The target is centrosomal protein 97.

Target sequence: MAVARVDGALAPGEGSVVNWSGQGLQKLGANLPCDADVHTLILDKNQIIKLENLEKCKQLIQLSVANNRLVRMMGVAKLTQLRVLNLPHNSIGCMEGLKDLVHLEWLNLAGNNLKTMEQINSCSALQHLDLSDNNIPQIGDVSKLTALKMLFSVLSIT

Starting binder sequence: SREEVEREILRRVGRKVRKILEKTKPGKPIVARIIPFRGRTVVEVIIAGVEMALAVPGLEEPLRRNQ

Predicted complex (target, then binder):
Amino acid sequence: MAVARVDGALAPGEGSVVNWSGQGLQKLGANLPCDADVHTLILDKNQIIKLENLEKCKQLIQLSVANNRLVRMMGVAKLTQLRVLNLPHNSIGCMEGLKDLVHLEWLNLAGNNLKTMEQINSCSALQHLDLSDNNIPQIGDVSKLTALKMLFSVLSIT
Amino acid sequence: SREEVEREILRRVGRKVRKILEKTKPGKPIVARIIPFRGRTVVEVIIAGVEMALAVPGLEEPLRRNQ
């Protein structure tokens, strides 16, 4: 499984994988090949600006949209079965759409334009959180992330 | 000296991490060290099974000057 290019990737075995990496996509049209059997969707290295048409992919366990041009992530809000969400190297300005992702174990938002750590408290199963290379001035309150094992962030000591 | 700068940086990081985690990991030992990570210098912190890699703004300048 190549969707999570991180330590501790989830084991496959829960349906099919759709890999549309490097296809020059600028939009996610209605032809997105995401039916009820697709549990892993990989859209890395495209030019996607907006996460749309994902509401039909409610069964997704793993979503990777690394190295795109996303400015918002709200399109993930209905993917409540997600365990892996990989969104590094986009232009996402705020953490959003995470309130109902209660099964999320792995979140990578490295290399975006985030200004605060927010909306993460309901992700109590989260084990891996990467907020490196953003504009967050210091780590927020992580006390509710009781399953956390790895954190990449910023700490101001002044 | 470089060693003195590193010690002060690690002391300040440890105090901040203690404050952040006081409610959930009271009295747990904090191990911290300066390591290379992803092409930059960060502070690795380990407390109660949680590993953190923390970018500390302004970390590299004093270390470079006390080379």
């Amino acid at each position: 499984m190549a969707v999570a290019r991180v330590d501790g990737a989830l084991a496959p075995g829960e349906g099919s994988v759709v890999n549309w990496s490097g296809q020059g996509l600028q939009k996610l049209g209605a032809n997105l090949p995401c039916d009820a059997d697709v549990h892993t969707l990989i859209l890395d290295k495209n030019q996607i600006i907006k996460l749309e048409n994902l509401e039909k992919c409610k069964q997704l366990i793993q979503l990777s949209v690394a190295n795109n041009r996303l400015v918002r992530m709200m399109g993930v809000a209905k993917l409540t079965q997600l365990r892996v969400l990989n969104l590094p190297h986009n232009s996402i300005g705020c953490m959003e759409g995470l309130k109902d992702l209660v099964h999320l174990e792995w979140l990578n938002l490295a290399g975006n334009n985030l200004k605060t750590m927010e909306q993460i408290n309901s992700c109590s199963a989260l084990q891996h959180l990467d907020l490196s290379d953003n504009n967050i001035p210091q780590i927020g309150d992580v006390s509710k992330l009781t399953a956390l094992k790895m954190l990449f962030s910023v700490l101001s000591i002044t | 000296s470089r060693e003195e700068v590193e010690r002060e940086i690690l002391r300040r990081v440890g105090r901040k991490v203690r404050k952040i985690l006081e409610k959930t990991k009271p009295g747990k030992p904090i191990v911290a060290r300066i390591i290379p990570f992803r092409g930059r210098t960060v502070v690795e912190v380990i407390i109660a099974g949680v590993e953190m890699a923390l970018a500390v703004p302004g970390l590299e300048e004093p270390l470079r000057r006390n080379q």

All structures and binding effects described here are computed predictions, and none has been measured.

## Step 1: Positions 50 and 53

Val50 to Pro and Ala53 to Ile both alter the binder's third strand. Val50 only grazes target Leu148 and Lys149, while Ala53 pairs its backbone with target Leu151 and Ser153 and rests on Phe152.

The variant comes out far behind the start in the prediction, with no reliable bound pose. Proline lacks a backbone NH and may distort the strand, though this step cannot separate the mutations. The start remains the current lead.

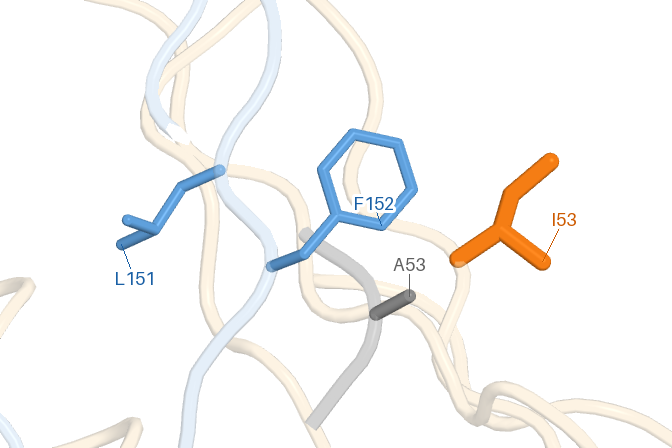
Ala53 to Ile, overlaid on the earlier pose near target Leu151 and Phe152, with the old side chain gray, the new one orange and target residues blue. Each close-up shows one of several predicted models, with close polar atoms joined by dashes; some don't hold up in repeat predictions, and the text doesn't count them.

## Step 2: Positions 16 and 37

The binder takes Lys16 to Tyr and Phe37 to Leu. Lys16, in the first helix, lies against target Leu155 and hydrogen-bonds to the Ser156 backbone. Phe37, in the first strand, touches target Phe152.

The modelled interaction gets much weaker. The binder cannot be placed with confidence, so no contacts explain the loss or single out either mutation.

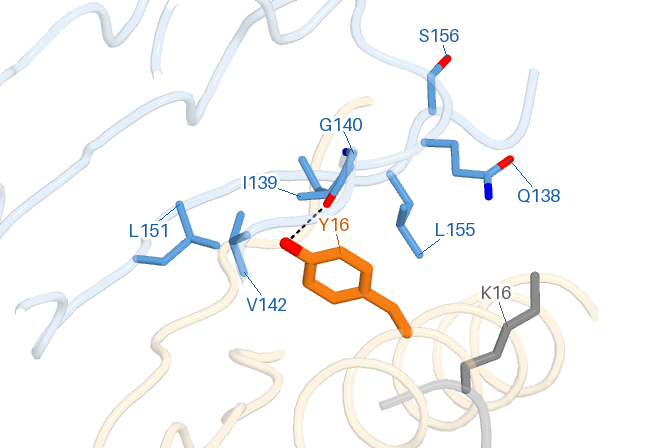
Lys16 to Tyr, with target residues including Ile139, Leu155 and Ser156.

## Step 3: Positions 38 and 54

Arg38 to Asn comes with Leu54 to Ala. Binder Arg38 reaches from a loop to form a salt bridge with target Asp130 and a hydrogen bond with Ser132. Leu54, in the third strand, sits against target Ser153 and Leu155.

This pair falls far behind in the prediction and yields no dependable pose. Lost polar contacts, lost hydrophobic bulk or both could be responsible.

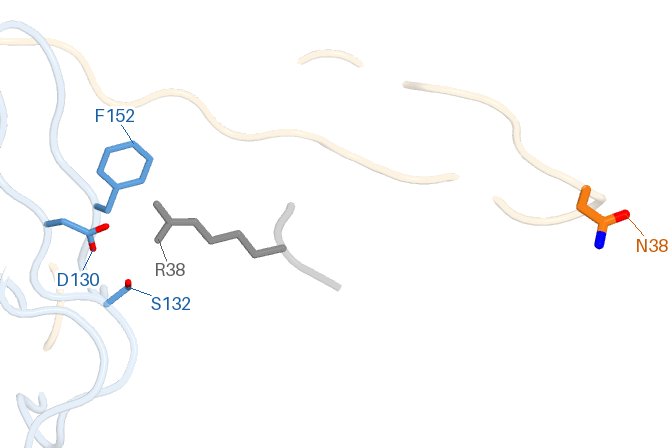
Arg38 to Asn, overlaid on the earlier pose beside target Asp130, Ser132 and Phe152.

## Step 4: Positions 21 and 24

Leu21 to Phe and Thr24 to Ile change the binder's first helix. Leu21 scarcely reaches target Val142, and Thr24 rests on target Ser143.

The modelled interaction gets stronger, making this the current lead. Phe21 now packs against Val142, Ile24 keeps the Ser143 contact, and binder Val50 settles onto target Leu148. Larger nonpolar side chains probably fill the space along this target loop better, although neither mutation can be credited alone.

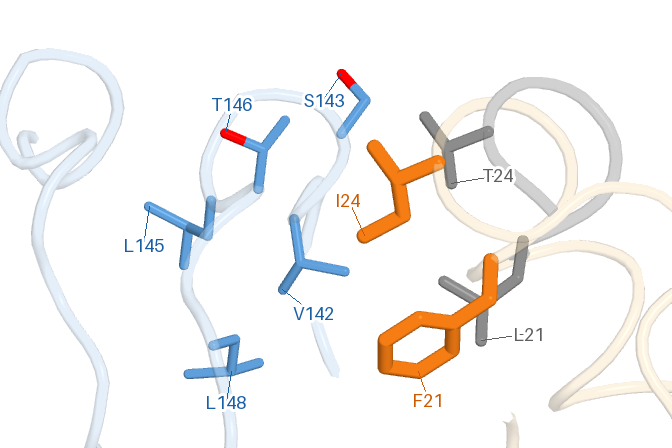
Leu21 to Phe and Thr24 to Ile, near target Val142, Ser143, Thr146 and Leu148.

## Step 5: Position 54

Leu54 to Arg is made alone, replacing the binder side chain that lies on target Ser153 and Leu155.

The prediction puts it far behind the current lead, without a credible pose. A long, charged side chain is probably hard to accommodate beside the nonpolar Leu155.

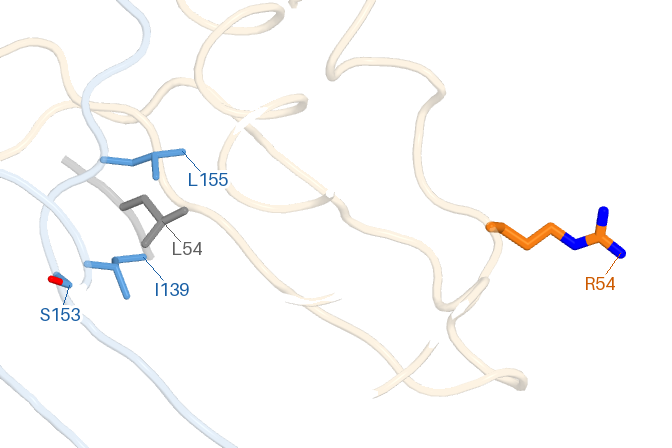
Leu54 to Arg, overlaid on the earlier pose among target Ile139, Ser153 and Leu155.

## Step 6: Position 56

Val56 to Phe enlarges a binder loop residue that touches target Ile157 just beyond the third strand.

A much weaker modelled interaction results. Phe56 reaches target Leu155 as well as Ile157, but binder Val13 loses Leu155 and binder Val50 loses target Leu148. The ring may be crowding the first helix away from its usual contact.

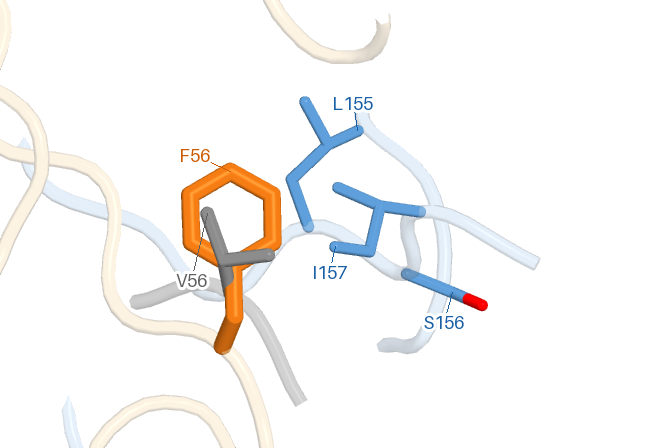
Val56 to Phe, beside target Leu155, Ser156 and Ile157.

## Step 7: Positions 38 and 40

Arg38 to Asn is now paired with Arg40 to Leu. Binder Arg38 contacts target Asp130, Ser132 and Phe152, and Arg40, in the second strand, forms a salt bridge with target Asp133.

The variant trails far behind in the prediction, and its placement is uncertain. Removing both positive charges plausibly leaves this acidic patch of the target without a partner.

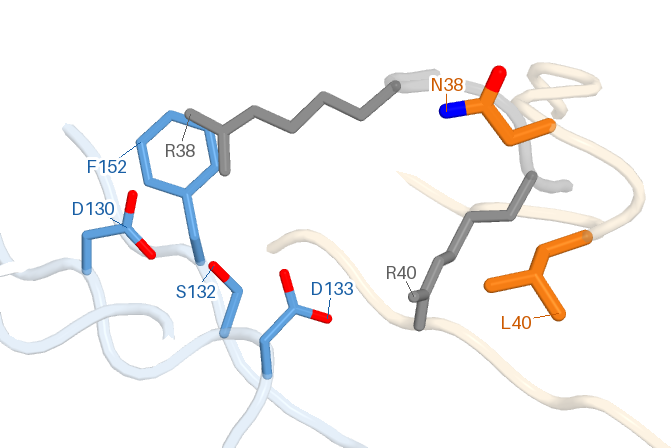
Arg38 to Asn and Arg40 to Leu, overlaid on the earlier pose near target Asp130, Ser132 and Asp133.

## Step 8: Positions 16 and 54

Lys16 to Gly and Leu54 to Lys replace binder residues that both touch target Leu155. Lys16 also bonds to the target's Ser156 backbone, and Leu54 meets its Ser153.

The modelled interaction becomes far weaker, and no trustworthy pose emerges. A charge at position 54 echoes step 5 and may be enough to explain this, though glycine could also loosen the helix.

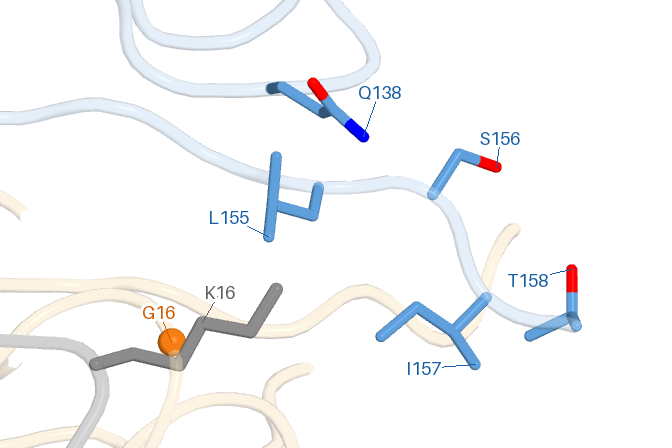
Lys16 to Gly, with target Gln138 and Leu155 through Thr158.

## Step 9: Positions 50 and 53

Val50 to Pro and Ala53 to Ile return, this time on the lead from step 4. Binder Val50 now rests on target Leu148, while Ala53 still pairs with target Leu151 and Ser153 and touches Phe152.

Again the pair comes out far behind in the prediction, with no settled pose. The changes in the helix apparently cannot offset the suspected strain from proline.

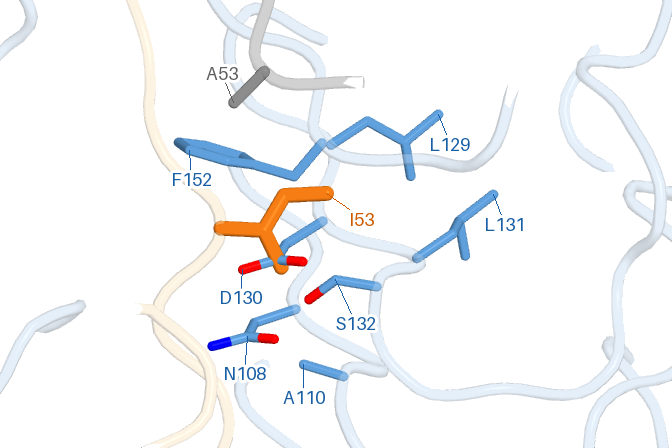
Ala53 to Ile, overlaid on the earlier pose with target residues including Asp130, Ser132 and Phe152.

## Step 10: Positions 52 and 56

Met52 to Phe and Val56 to Trp add aromatic rings to the binder. Met52, in the third strand, lies on target Leu151, and Val56 on target Ile157.

The modelled interaction weakens sharply, leaving no reliable view of the new contacts. Crowding at position 56 would agree with step 6, but Phe52 may contribute.

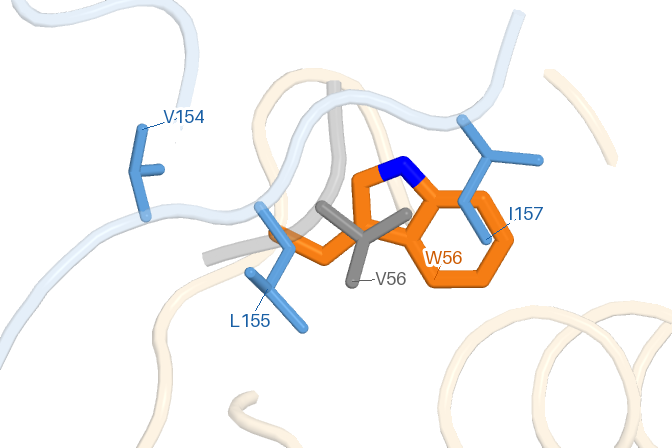
Val56 to Trp, near target Val154, Leu155 and Ile157.

## Step 11: Positions 51 and 53

Glu51 to Lys accompanies Ala53 to Ile in the binder's third strand. Glu51 makes backbone hydrogen bonds with target Lys149 and Leu151 and touches Met150. Ala53 continues the pairing with target Leu151 and Ser153, beside Phe152.

This variant comes out ahead in the prediction and becomes the current lead. Both positions keep their contacts, while binder Arg38 loses its salt bridge to target Asp130. Isoleucine favors strands and may cover Phe152 better, but the contacts do not show which mutation helps. Its acceptance here points to proline as the problem in steps 1 and 9.

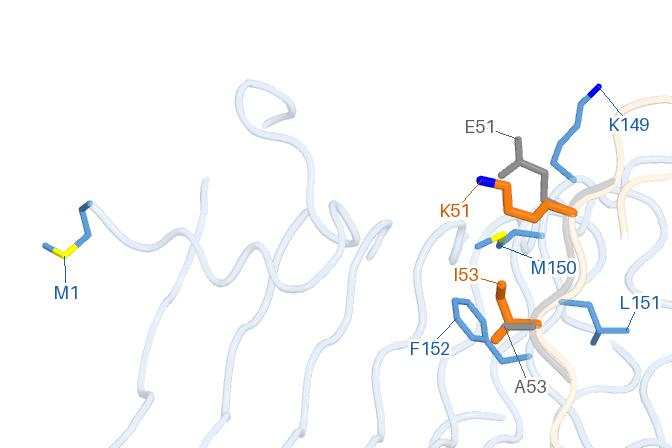
Glu51 to Lys and Ala53 to Ile, along target Lys149 through Phe152.

## Step 12: Positions 16 and 37

The mutations are Lys16 to Met and Phe37 to Ile. Binder Lys16 touches target Leu155 and Ile157 and bonds to the Ser156 backbone, while Phe37 meets target Phe152.

The prediction is about level, so the current lead stays. Met16 keeps only Leu155, and Ile37 has no lasting target contact. The lost contacts seem dispensable in this design, which leaves the large drop in step 2 unexplained.

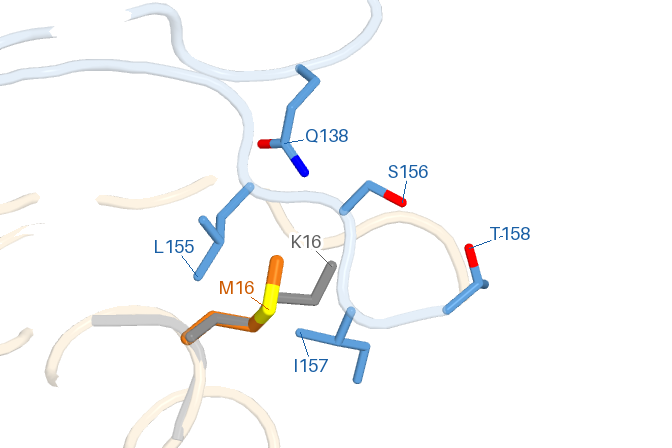
Lys16 to Met, with target residues including Leu155, Ser156 and Ile157.

## Step 13: Positions 40 and 55

Arg40 to Ala is combined with Ala55 to Phe. Binder Arg40 bridges to target Asp133. Ala55, in the third strand, pairs its backbone with target Ser153 and Leu155 and touches Val154.

The modelled interaction gets much weaker. Phe55 keeps those contacts and adds target Ser132, but Ala40 has no steady partner and binder Phe37 leaves target Phe152. The missing salt bridge and crowding by the new ring are both plausible causes.

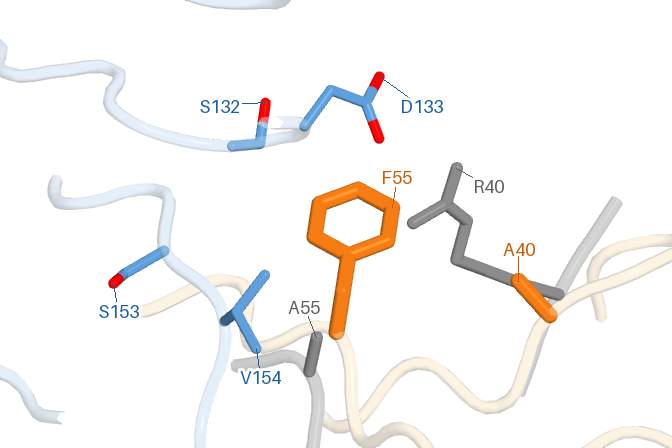
Arg40 to Ala and Ala55 to Phe, near target Ser132, Asp133, Ser153 and Val154.

## Step 14: Positions 17 and 54

Val17 to Phe and Leu54 to Met keep both binder positions nonpolar. Val17, in the first helix, brushes target Leu155, and Leu54 lies against target Ser153 and Leu155.

In the prediction, the variant lands far behind. Yet Phe17 packs against Leu155, Met54 adds target Ile139 and Val154, and binder Lys16 gains a hydrogen bond to target Gln138. These added contacts do not explain the drop, although overpacking around Leu155 is possible.

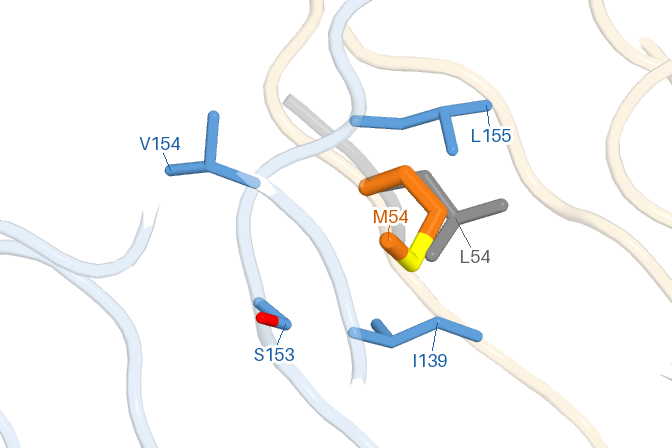
Leu54 to Met, among target Ile139, Ser153, Val154 and Leu155.

## Step 15: Positions 16 and 51

Lys16 to Asn comes with Lys51 to Glu, a return to the starting residue. Binder Lys16 contacts target Leu155 through Ile157, and Lys51 runs alongside target Lys149 through Leu151.

The modelled interaction is essentially unchanged, and neither mutation is kept. Asn16 retains only Leu155, Glu51 preserves the strand contacts, and binder Arg38 regains its salt bridge to target Asp130. This suggests that Ile53 matters more than Lys51 in step 11, unless the effects here cancel.

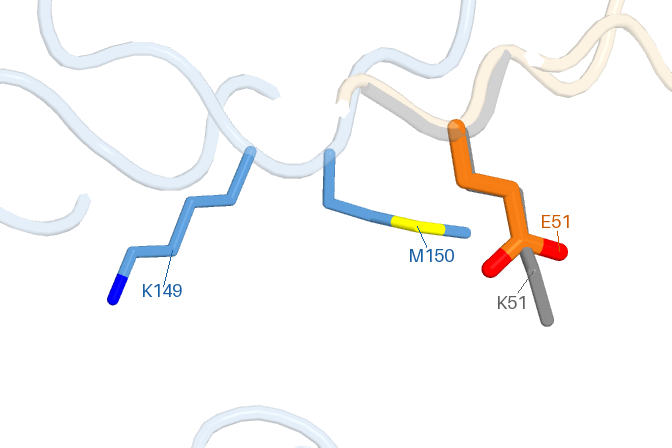
Lys51 to Glu, beside target Lys149 and Met150.

## Step 16: Position 49

Gly49 to Asp adds a side chain in the binder loop before the third strand, where glycine makes only glancing contact with target Lys149.

The mutation comes out ahead in the prediction and joins the current lead. Asp49 lies against Lys149 and forms a salt bridge with it, while binder Lys16 loses its hydrogen bond to target Ser156. The new charge pair is the likely source of the gain.

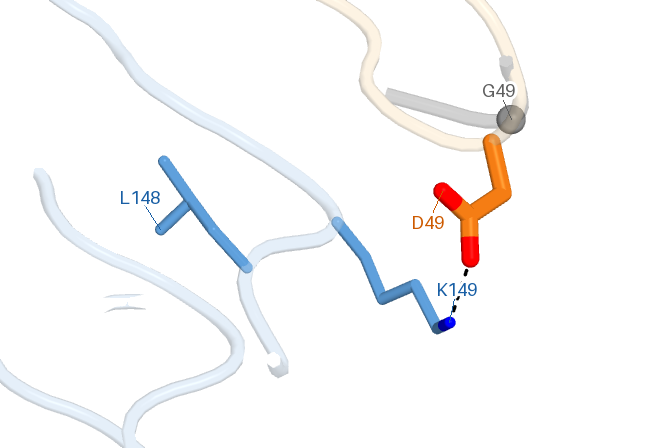
Gly49 to Asp, next to target Leu148 and Lys149.

## Step 17: Positions 12 and 36

The binder takes Arg12 to Lys and Pro36 to Arg. Arg12, in the first helix, leans on target Ile157, whereas Pro36, in the first strand, has no consistent target contact.

The prediction hardly moves, and the current lead is retained. Lys12 still touches Ile157, Arg36 finds no steady partner, and binder Lys16 recovers its bond to target Ser156. Lysine's aliphatic stem probably serves as well as arginine's.

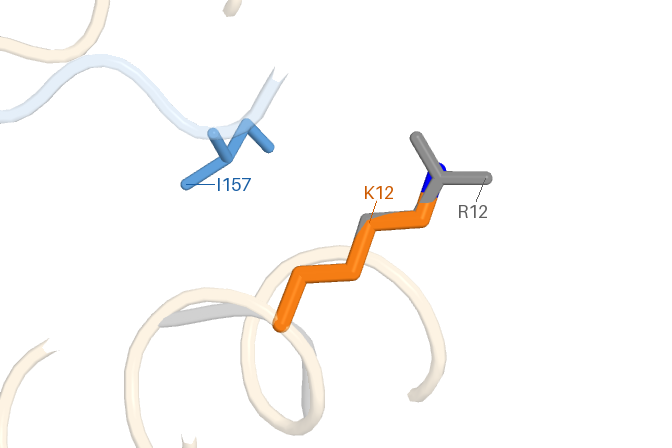
Arg12 to Lys, beside target Ile157.

## Step 18: Positions 50 and 62

Val50 to Leu is paired with Pro62 to Met. Binder Val50 touches target Leu148, and Pro62, in the second helix, makes no stable contact with the target.

The modelled interaction strengthens, and both mutations enter the current lead. Leu50 spans target Leu148, Lys149 and Met150, though binder Phe21 gives up a contact with Leu148. Met62 only skims target Ile157. Leucine's longer reach is a plausible reason, but its effect is not isolated.

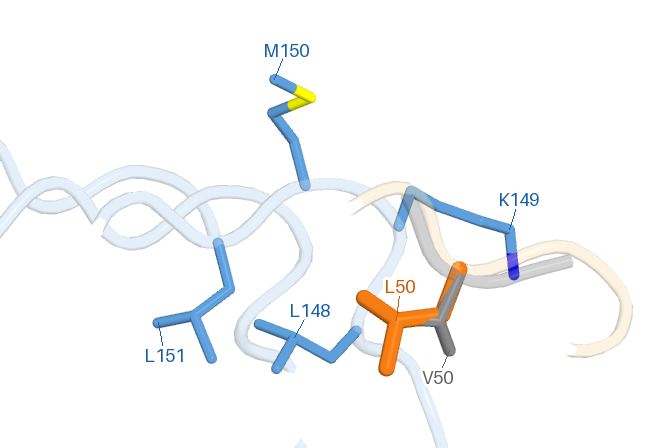
Val50 to Leu, along target Leu148 through Leu151.

## Step 19: Positions 16 and 21

Lys16 to Phe and Phe21 to His alter the binder's first helix. Lys16 contacts target Leu155, Ser156 and Ile157, and Phe21 rests on target Val142.

The variant is roughly tied with the current lead in the prediction and is not adopted. Phe16 keeps the packing but loses the Ser156 hydrogen bond. His21 touches target Ile139, Asp141 and Val142 and bonds to the Val142 backbone. Nearby contacts shift too, with binder Ile24 trading target Ser143 and Thr146 for Val142, so gains and losses may balance.

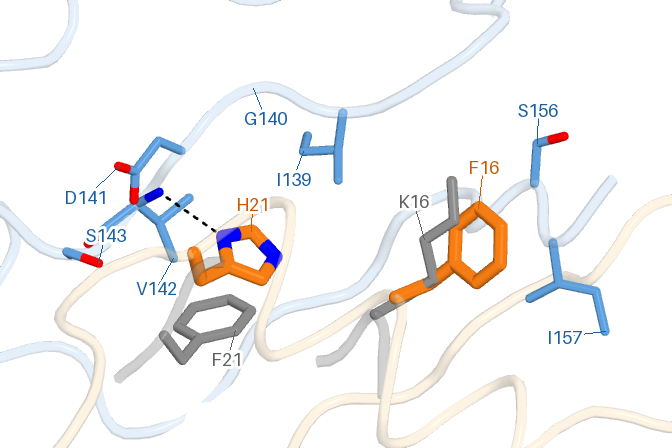
Lys16 to Phe and Phe21 to His, with target Ile139 through Ser143, Ser156 and Ile157.

## What the target favors

The best design is the lead from step 18, which comes out far ahead of the start in the prediction and has a confidently modelled interface. It carries Leu21 to Phe, Thr24 to Ile, Gly49 to Asp, Val50 to Leu, Glu51 to Lys, Ala53 to Ile and Pro62 to Met.

Its sequence: SREEVEREILRRVGRKVRKIFEKIKPGKPIVARIIPFRGRTVVEVIIADLKMILAVPGLEEMLRRNQ

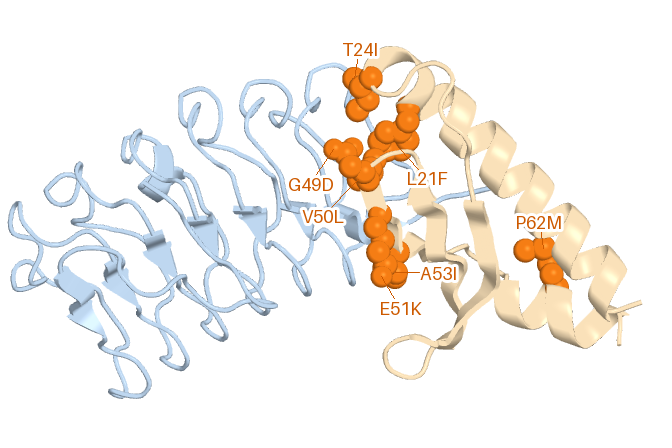
The whole complex, with the target pale blue, the binder pale orange and side chains that differ from the start as orange spheres.

The predictions favor a binder strand that pairs with target Lys149 through Leu155, using the backbone at binder positions 51, 53 and 55. Along it, the preferred design has leucine at 50 and 54, methionine at 52 and isoleucine at 53, followed by a small alanine at 55 and valine at 56. The binder's first helix adds nonpolar cover, with Val13 on target Leu155, Ile20 on Ile139, an aromatic ring at 21 on Val142, and Ile24 on Ser143 and Thr146.

At the edges, the predictions favor an acid at binder position 49 facing target Lys149, and probably arginine at 40 facing target Asp133. The salt bridge from binder Arg38 appears optional. Binder positions 12, 16, 37 and 51 accept some substitutions, though Tyr16 with Leu37 fares poorly.

The clearest things to avoid in the binder are a positive charge at 54 and a bulky ring at 56. Paired mutations also argue against proline at 50, other replacements for Leu54, and phenylalanine at 17 or 55. Extra contacts alone do not ensure a stronger predicted interaction, especially around target Leu155, where fit seems to matter more than bulk.